# Fitting a minibinder to a ribonuclease P protein

A surface rich in arginine and lysine poses an awkward chemical problem. Its charges attract acidic partners, but they sit on flexible side chains that are already well solvated by water. Here such residues surrounded a patch of nonpolar ones on the ribonuclease P protein component from Prosthecochloris, and the binder was a 72-residue miniprotein. Every structure and effect described here was computed rather than measured.

Target sequence: MDDGQPGCCLQKRDILRGRTAVSRLFAEGRSVRSGRVRLVFLERDASVADAGSSPVRAMFVVSKRNVASAVTRNRLKRLMREAYRLERTEVREYSLPGKAGLLDLAFIYAGKKPANISLHMVRRDIRSLLEDLSGRIGAG

Starting binder: NYDYSEKIAKKAGIDPDKVKMTMKDDDDELRFTFEFDVKKDSPEERRKIKKFITDAIFEYLDLDPEDEEDDQ

In silico complex, binder last:
Amino acid sequence: MDDGQPGCCLQKRDILRGRTAVSRLFAEGRSVRSGRVRLVFLERDASVADAGSSPVRAMFVVSKRNVASAVTRNRLKRLMREAYRLERTEVREYSLPGKAGLLDLAFIYAGKKPANISLHMVRRDIRSLLEDLSGRIGAG
Amino acid sequence: NYDYSEKIAKKAGIDPDKVKMTMKDDDDELRFTFEFDVKKDSPEERRKIKKFITDAIFEYLDLDPEDEEDDQ
């Protein structure tokens, strides 16, 4: 049952990828932080090259500089992806996409101790980030 | 971070003395700032600048080549 279910599956079109798009996000985007997670975001005008992509695309980042263990980095990426999947449906009515534009997101783990981080901790941070983002996009 | 910028500039084909990257990475902000002492008028120069920016960001964030695709 997926009617009203939180966290509809993320599809390929929901994932931000590609060196040009990712580089542009970090070079031009703005950032906010909540708890252990930072969000970088960029509103862009739609183009023909974006055909087939979702209006909101997201990526998930855990740097080796911050988290040395590859296993831990992969676990944190999965936690952030799952948290985003669950929380994006709960703030959907706040209209994350801009007018006729696209929205690119990067969630970056920025916490100090990655051990024992749970899904509900990450969900709280990501929900807070999405609420903050909604206010910033609406204001601009 | 001089060594970081120099290596990446050389790979992009830009004189390391003509580019500078600085980062603000604290609780309030993550910001990359790029300064270039080159002209951006030609497609070739713009391509080199784009490669430098991209490589610097990917290196800092430790982005995995497996997690990226070149085409959109």

In the starting model, the binder's two strands lay by the target's S31, R33 and R38. Its second helix covered the target helix running from R19 to A27, and its acidic tail reached the target's R17, M59, V61 and K64. Each mutant was made from the working design, the best so far, and compared with it.

## The strands and the second helix

With E29T, the binder was predicted to bind less tightly. E29, on the second strand, had only grazed the target's S31 and R38, whereas threonine made a backbone hydrogen bond to R38. Losing a negative charge near that arginine may have cost more than the bond returned.

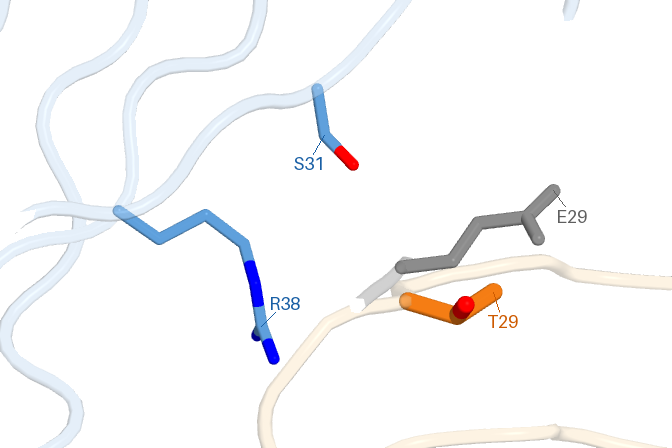
E29T beside the target's S31 and R38, with the old side chain gray, the new one orange and target residues blue. In every panel, a dashed line is a polar contact in that particular model; the text follows the consensus of the predictions, so the two can differ.

Given D25Y + Q72F, the mutant was expected to fall short of the working design. On the first strand, D25 had formed a salt bridge with the target's R38, which tyrosine merely brushed. At the tail's tip, phenylalanine lay against the target's R81. The lost bridge was a plausible cause, though neither change was tested alone.

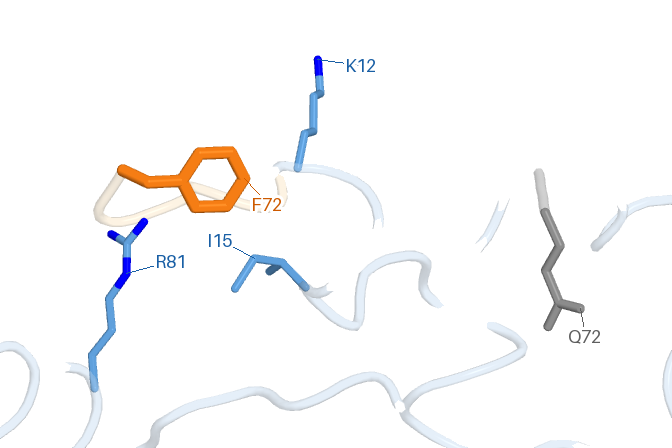
Q72F with the target's K12, I15 and R81, the old binder laid onto the new pose.

For I57T, the computed result was a loss in binding. From the second helix, I57 had rested on the target's S23, F26 and A27; with threonine, the binder could not be placed reliably. A smaller, polar side chain probably covered this largely nonpolar patch poorly.

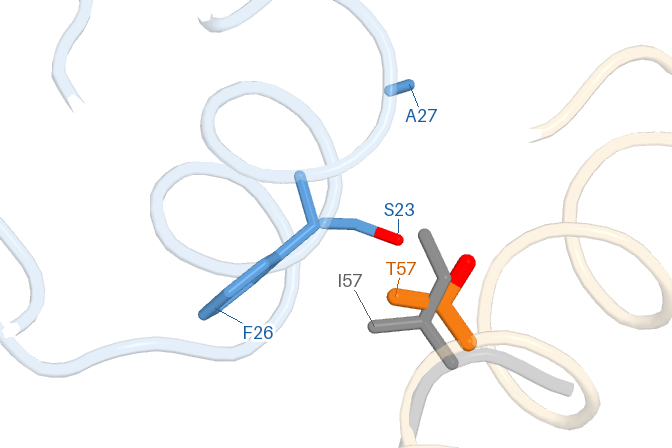
I57T near the target's S23, F26 and A27.

With E29R + Y60M in place, predicted binding was far weaker, and the binder's position was uncertain. Y60, on the second helix, had lain against the target's R65 and hydrogen-bonded to its backbone. Methionine removed that aromatic ring, while R29 put a positive charge where it could repel the target's R38. Either could have contributed.

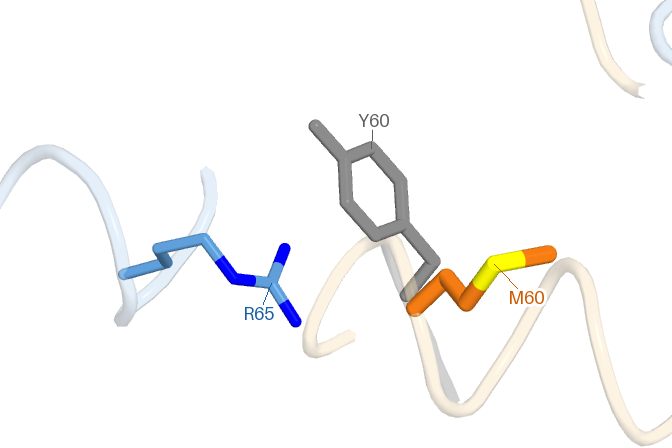
Y60M and the target's R65, the mutant laid onto the earlier design's pose.

In the model, Q72S left the binder no better or worse at binding. The terminal glutamine had skimmed the target's A49, and serine skimmed T20 instead, suggesting a loose end that contributed little.

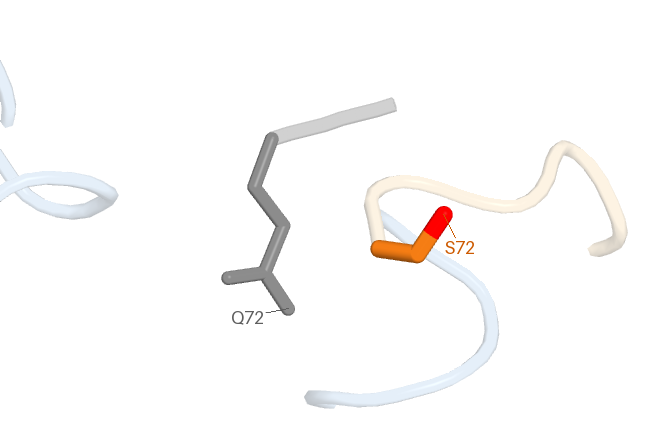
Q72S, the old binder laid onto the new pose, with no target residue close enough to draw.

E29R + L30I seemed to hurt predicted binding badly, leaving no dependable pose. L30 had hydrogen-bonded to the backbone at the target's S31 and leaned on R38, a fit that isoleucine's earlier branching might have disturbed. Both mutants carrying E29R had now fallen steeply, which cast suspicion on the arginine without isolating it.

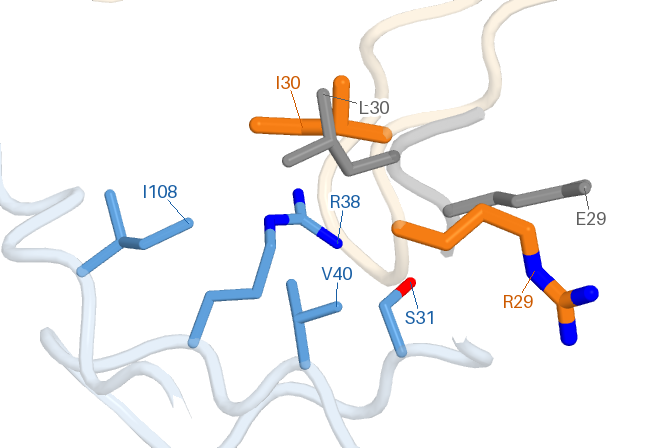
L30I + E29R with the target's S31, R38, V40 and I108, the mutant laid onto the earlier design's pose.

With F32V + L61R, the binder was predicted to bind much less tightly. F32 on the second strand and L61 on the second helix had both pressed against the target's F26. Shrinking one and charging the other presumably dismantled that hydrophobic cluster, though no trustworthy arrangement emerged to confirm it.

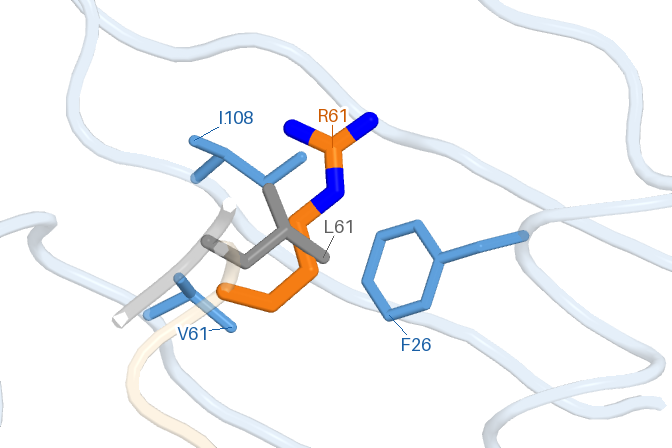
L61R near the target's F26, V61 and I108.

## The tail and the turn between the strands

Given D28E + D67Y, the mutant was expected to surpass the working design, and it took over that role. In the turn, position 28 stayed at the margin of the interface. In the tail, D67 had hardly reached the target's R17, but tyrosine settled against M59 and hydrogen-bonded to the backbone of F60, while its own backbone bonded to that of G18. The binder's D64 also gained a salt bridge with the target's K77.

Tyrosine offers a ring for nonpolar packing and a hydroxyl for hydrogen bonding, a good match for this mixed surface. It was the likelier contributor, although the changes came together.

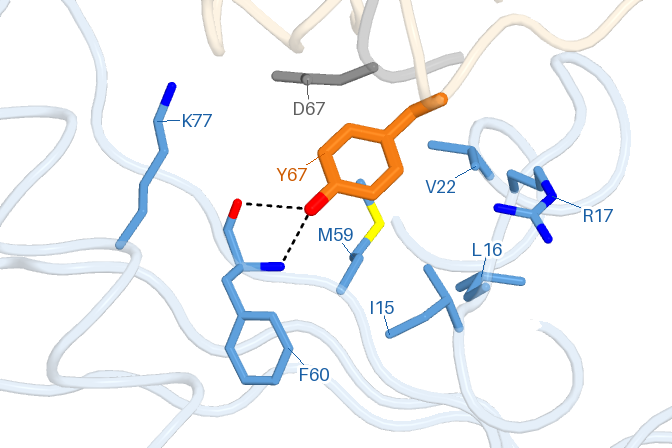
D67Y among target residues including R17, M59, F60 and K77.

For D71P, the computed result was parity with the working design. Near the tail's end, aspartate had glanced off the target's G18, whereas proline rested on R17. The added contact brought no evident benefit, and the change was not kept.

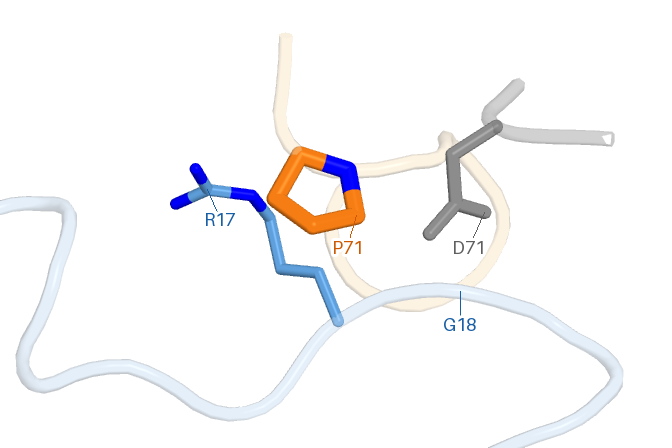
D71P by the target's R17 and G18, the old binder laid onto the new pose.

With D26H in place, predicted binding was weaker. D26, at the end of the first strand, had made a backbone hydrogen bond with the target's R38. Histidine kept only a light touch, and the neighboring D27 lost its salt bridge to the target's R33. A bulkier residue without the negative charge may have unsettled the turn.

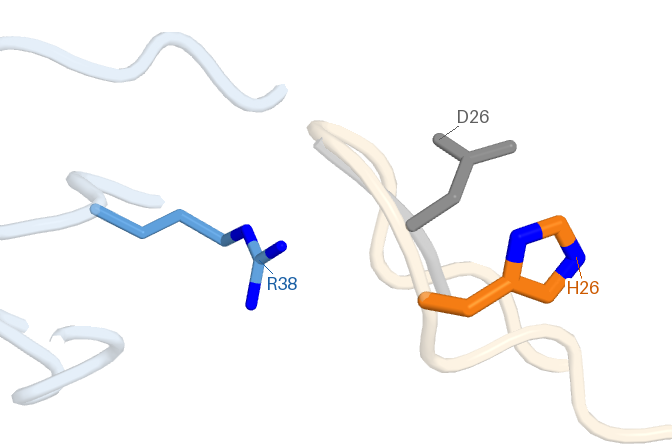
D26H beside the target's R38.

In the model, K50Q + I57L left the binder worse at binding. Position 50 was peripheral before and after. Leucine still covered the target's S23 and F26 but no longer A27, and along the same binder helix T54 and F58 lost their packing on S23 and R19, respectively. New polar contacts, from the binder's Y60 to R65 and D62 to R73, did not compensate. Isoleucine's shape may have mattered, though K50Q could have shared the blame.

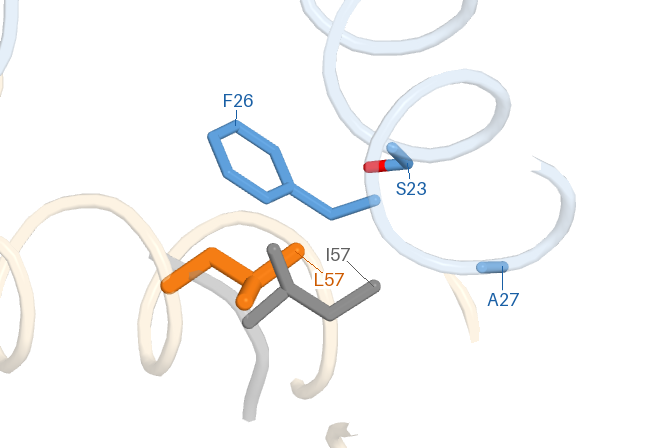
I57L against the target's S23, F26 and A27.

D27E seemed to do nothing for predicted binding and was set aside. The longer acid gave up the turn's salt bridge with the target's R33, staying only loosely near R33 and R38. That particular bridge therefore looked dispensable, at least while the charge remained.

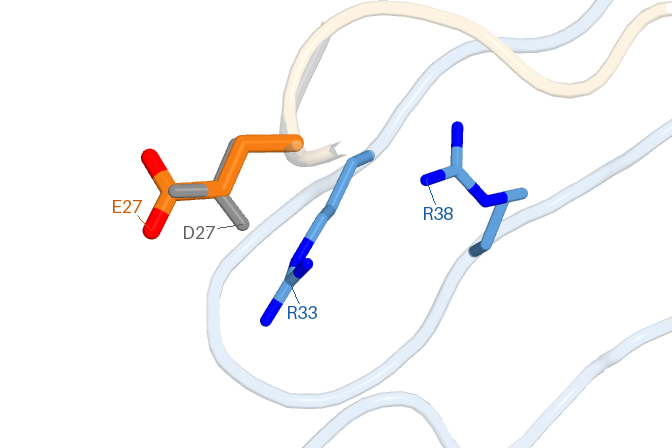
D27E near the target's R33 and R38.

With D26G + Y67D, the binder was predicted to bind far less tightly. Glycine preserved the backbone hydrogen bond with the target's R38. Aspartate at 67 formed a salt bridge with the target's R17 but surrendered tyrosine's contacts with G18, M59 and F60. The binder's D64 and Y60 also lost their bonds to K77 and R65, although D71 gained one to T20. This strengthened the case for Y67, with the caveat that glycine also removed a charge and could have loosened the strand.

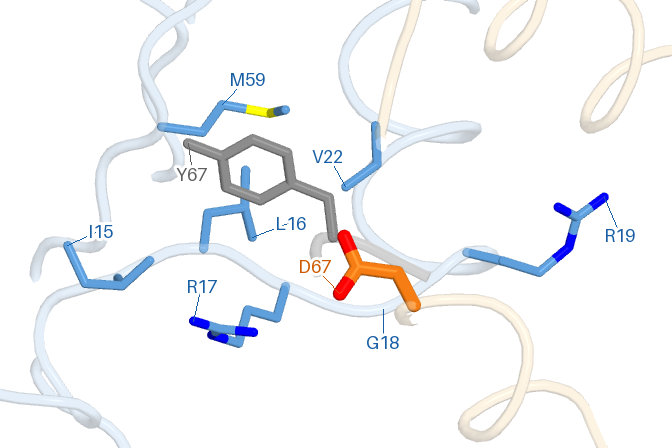
Y67D among target residues including R17, G18 and M59.

## The helices and the neighboring strands

Given S5A + T54A, the mutant was expected to outdo the working design, and both changes were carried forward. Position 5, in the first helix, made no lasting target contact either way. T54 had packed against the target's R19 and S23 and hydrogen-bonded to S23, while alanine only brushed them. The contacts did not explain the gain. Alanine favors helices more than serine or threonine does, so either change might have steadied the binder.

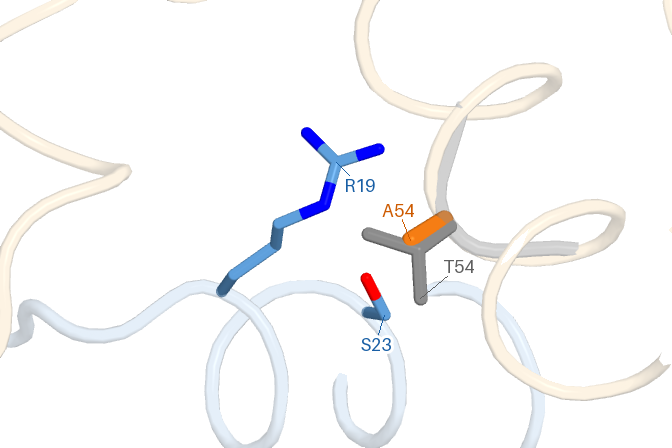
T54A by the target's R19 and S23.

For F32Y, the computed result was a large loss in binding. The ring still met the target's F26, but the binder's E68, out in the tail, lost a backbone hydrogen bond with the target's R19. Tyrosine differs from phenylalanine by just a hydroxyl, and burying that group without a partner may have been costly.

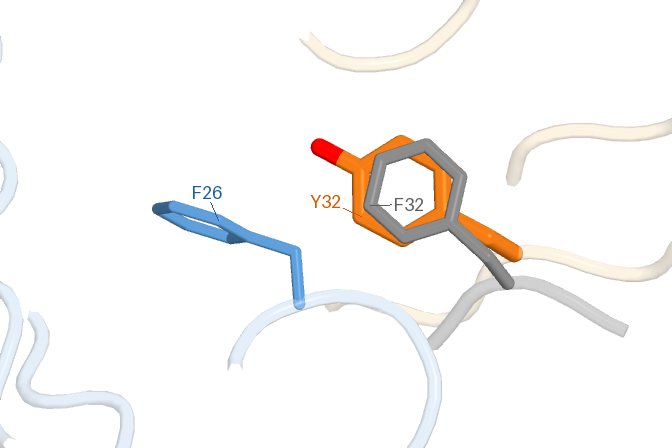
F32Y against the target's F26.

With D27P + F58Y in place, predicted binding was weaker than for the working design. Tyrosine retained the packing of F58 on the target's R19 and V22. Proline removed the turn's salt bridge to R33, and the binder's Y60 lost its backbone bond with R65, although D25 regained a bridge to R38. Since D27E had been tolerated, proline's rigidity or lack of charge was a better suspect than the missing bridge.

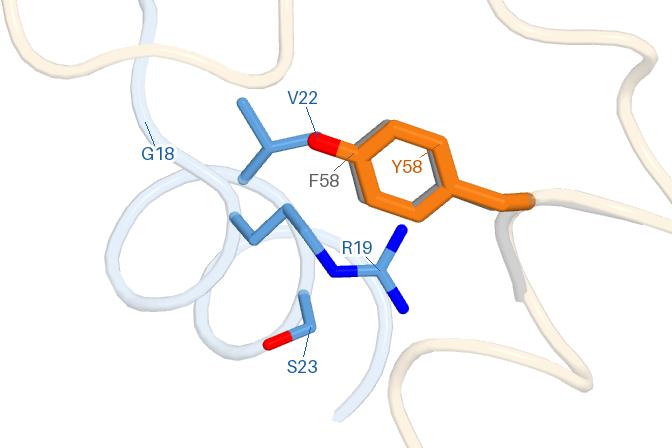
F58Y with the target's G18, R19, V22 and S23.

In the model, E29Y left the binder worse at binding. Like threonine earlier, tyrosine gained a backbone hydrogen bond to the target's R38. Elsewhere the binder's D25 bridged to R38 and Y67 reached I15, while I57 slipped off A27 and E68 lost its backbone bond with R19. Every replacement of E29 had removed its charge and accompanied a decline, suggesting that the acid mattered despite its faint contacts.

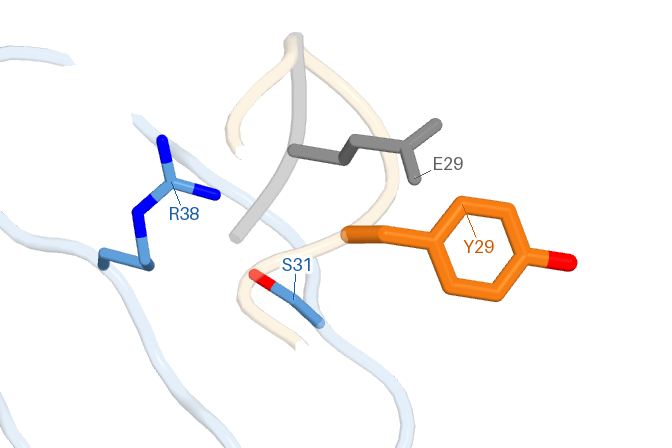
E29Y beside the target's S31 and R38.

Y4R seemed to help predicted binding, and this mutant became the working design. Neither residue at this first-helix position held a steady contact with the target, and the binder's E68 even lost its backbone bond with R19. The interface offered no explanation, so any benefit was perhaps indirect. Losing that same bond thus seemed unlikely to account by itself for the earlier declines.

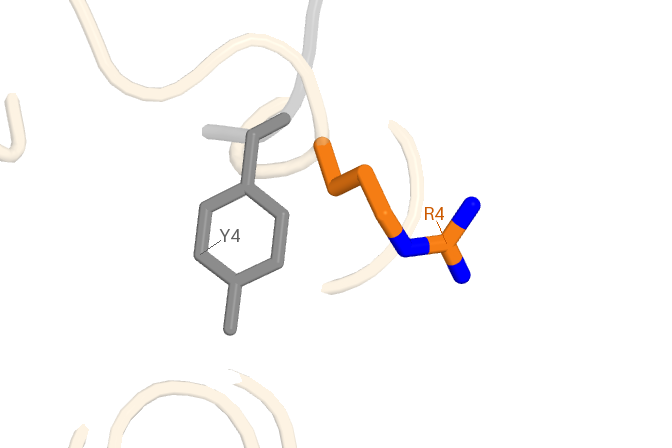
Y4R, with no target residue close enough to draw.

With M21A + F58Y, the binder was predicted to bind just as tightly, and neither change was kept. Position 21, on the first strand, stayed clear of the target, and tyrosine again packed on the target's R19 and V22. Position 58 apparently accepted a hydroxyl, which pointed toward D27P in the earlier pairing, though the backgrounds differed.

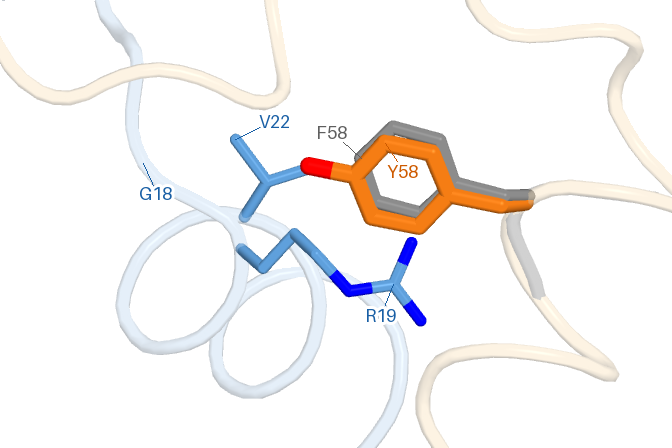
F58Y by the target's G18, R19 and V22.

## The whole interface

The best design carried Y4R + S5A + D28E + T54A + D67Y. It was predicted to bind far better than the starting binder, with a confidently modelled interface.

Final binder: NYDRAEKIAKKAGIDPDKVKMTMKDDDEELRFTFEFDVKKDSPEERRKIKKFIADAIFEYLDLDPEYEEDDQ

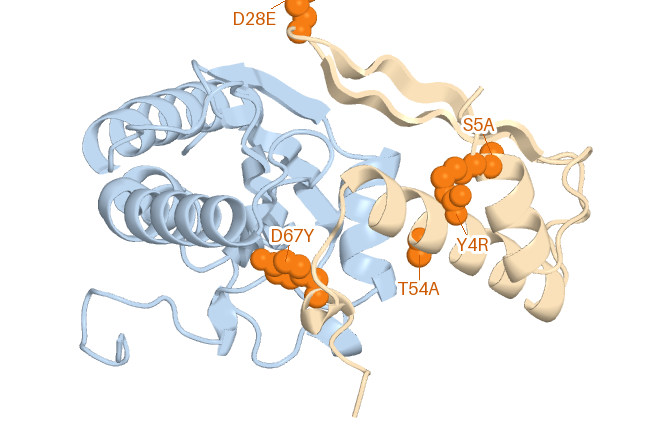
The final complex, target pale blue and binder pale orange, with side chains that differ from the start as orange spheres.

The predictions favored a nonpolar center, with the binder's F32, I57 and L61 gathered on the target's F26, and either phenylalanine or tyrosine at 58 over R19 and V22. In the tail they favored tyrosine at 67, reaching the target's G18, M59 and F60. The binder's L30, Y60, D62 and L63 also stayed in the interface, though none was tested alone, and alanine sufficed at 54.

Around that center, the favored design kept acids at 25 through 29, near the target's R33 and R38, while its D55 and E68 paired with R19 and its D64 with K77. The predictions argued against adding a hydroxyl at 32, shrinking I57 to a polar residue, or giving up the acids at 26 and 29; with less certainty, they also disfavored arginine at 61 and proline at 27.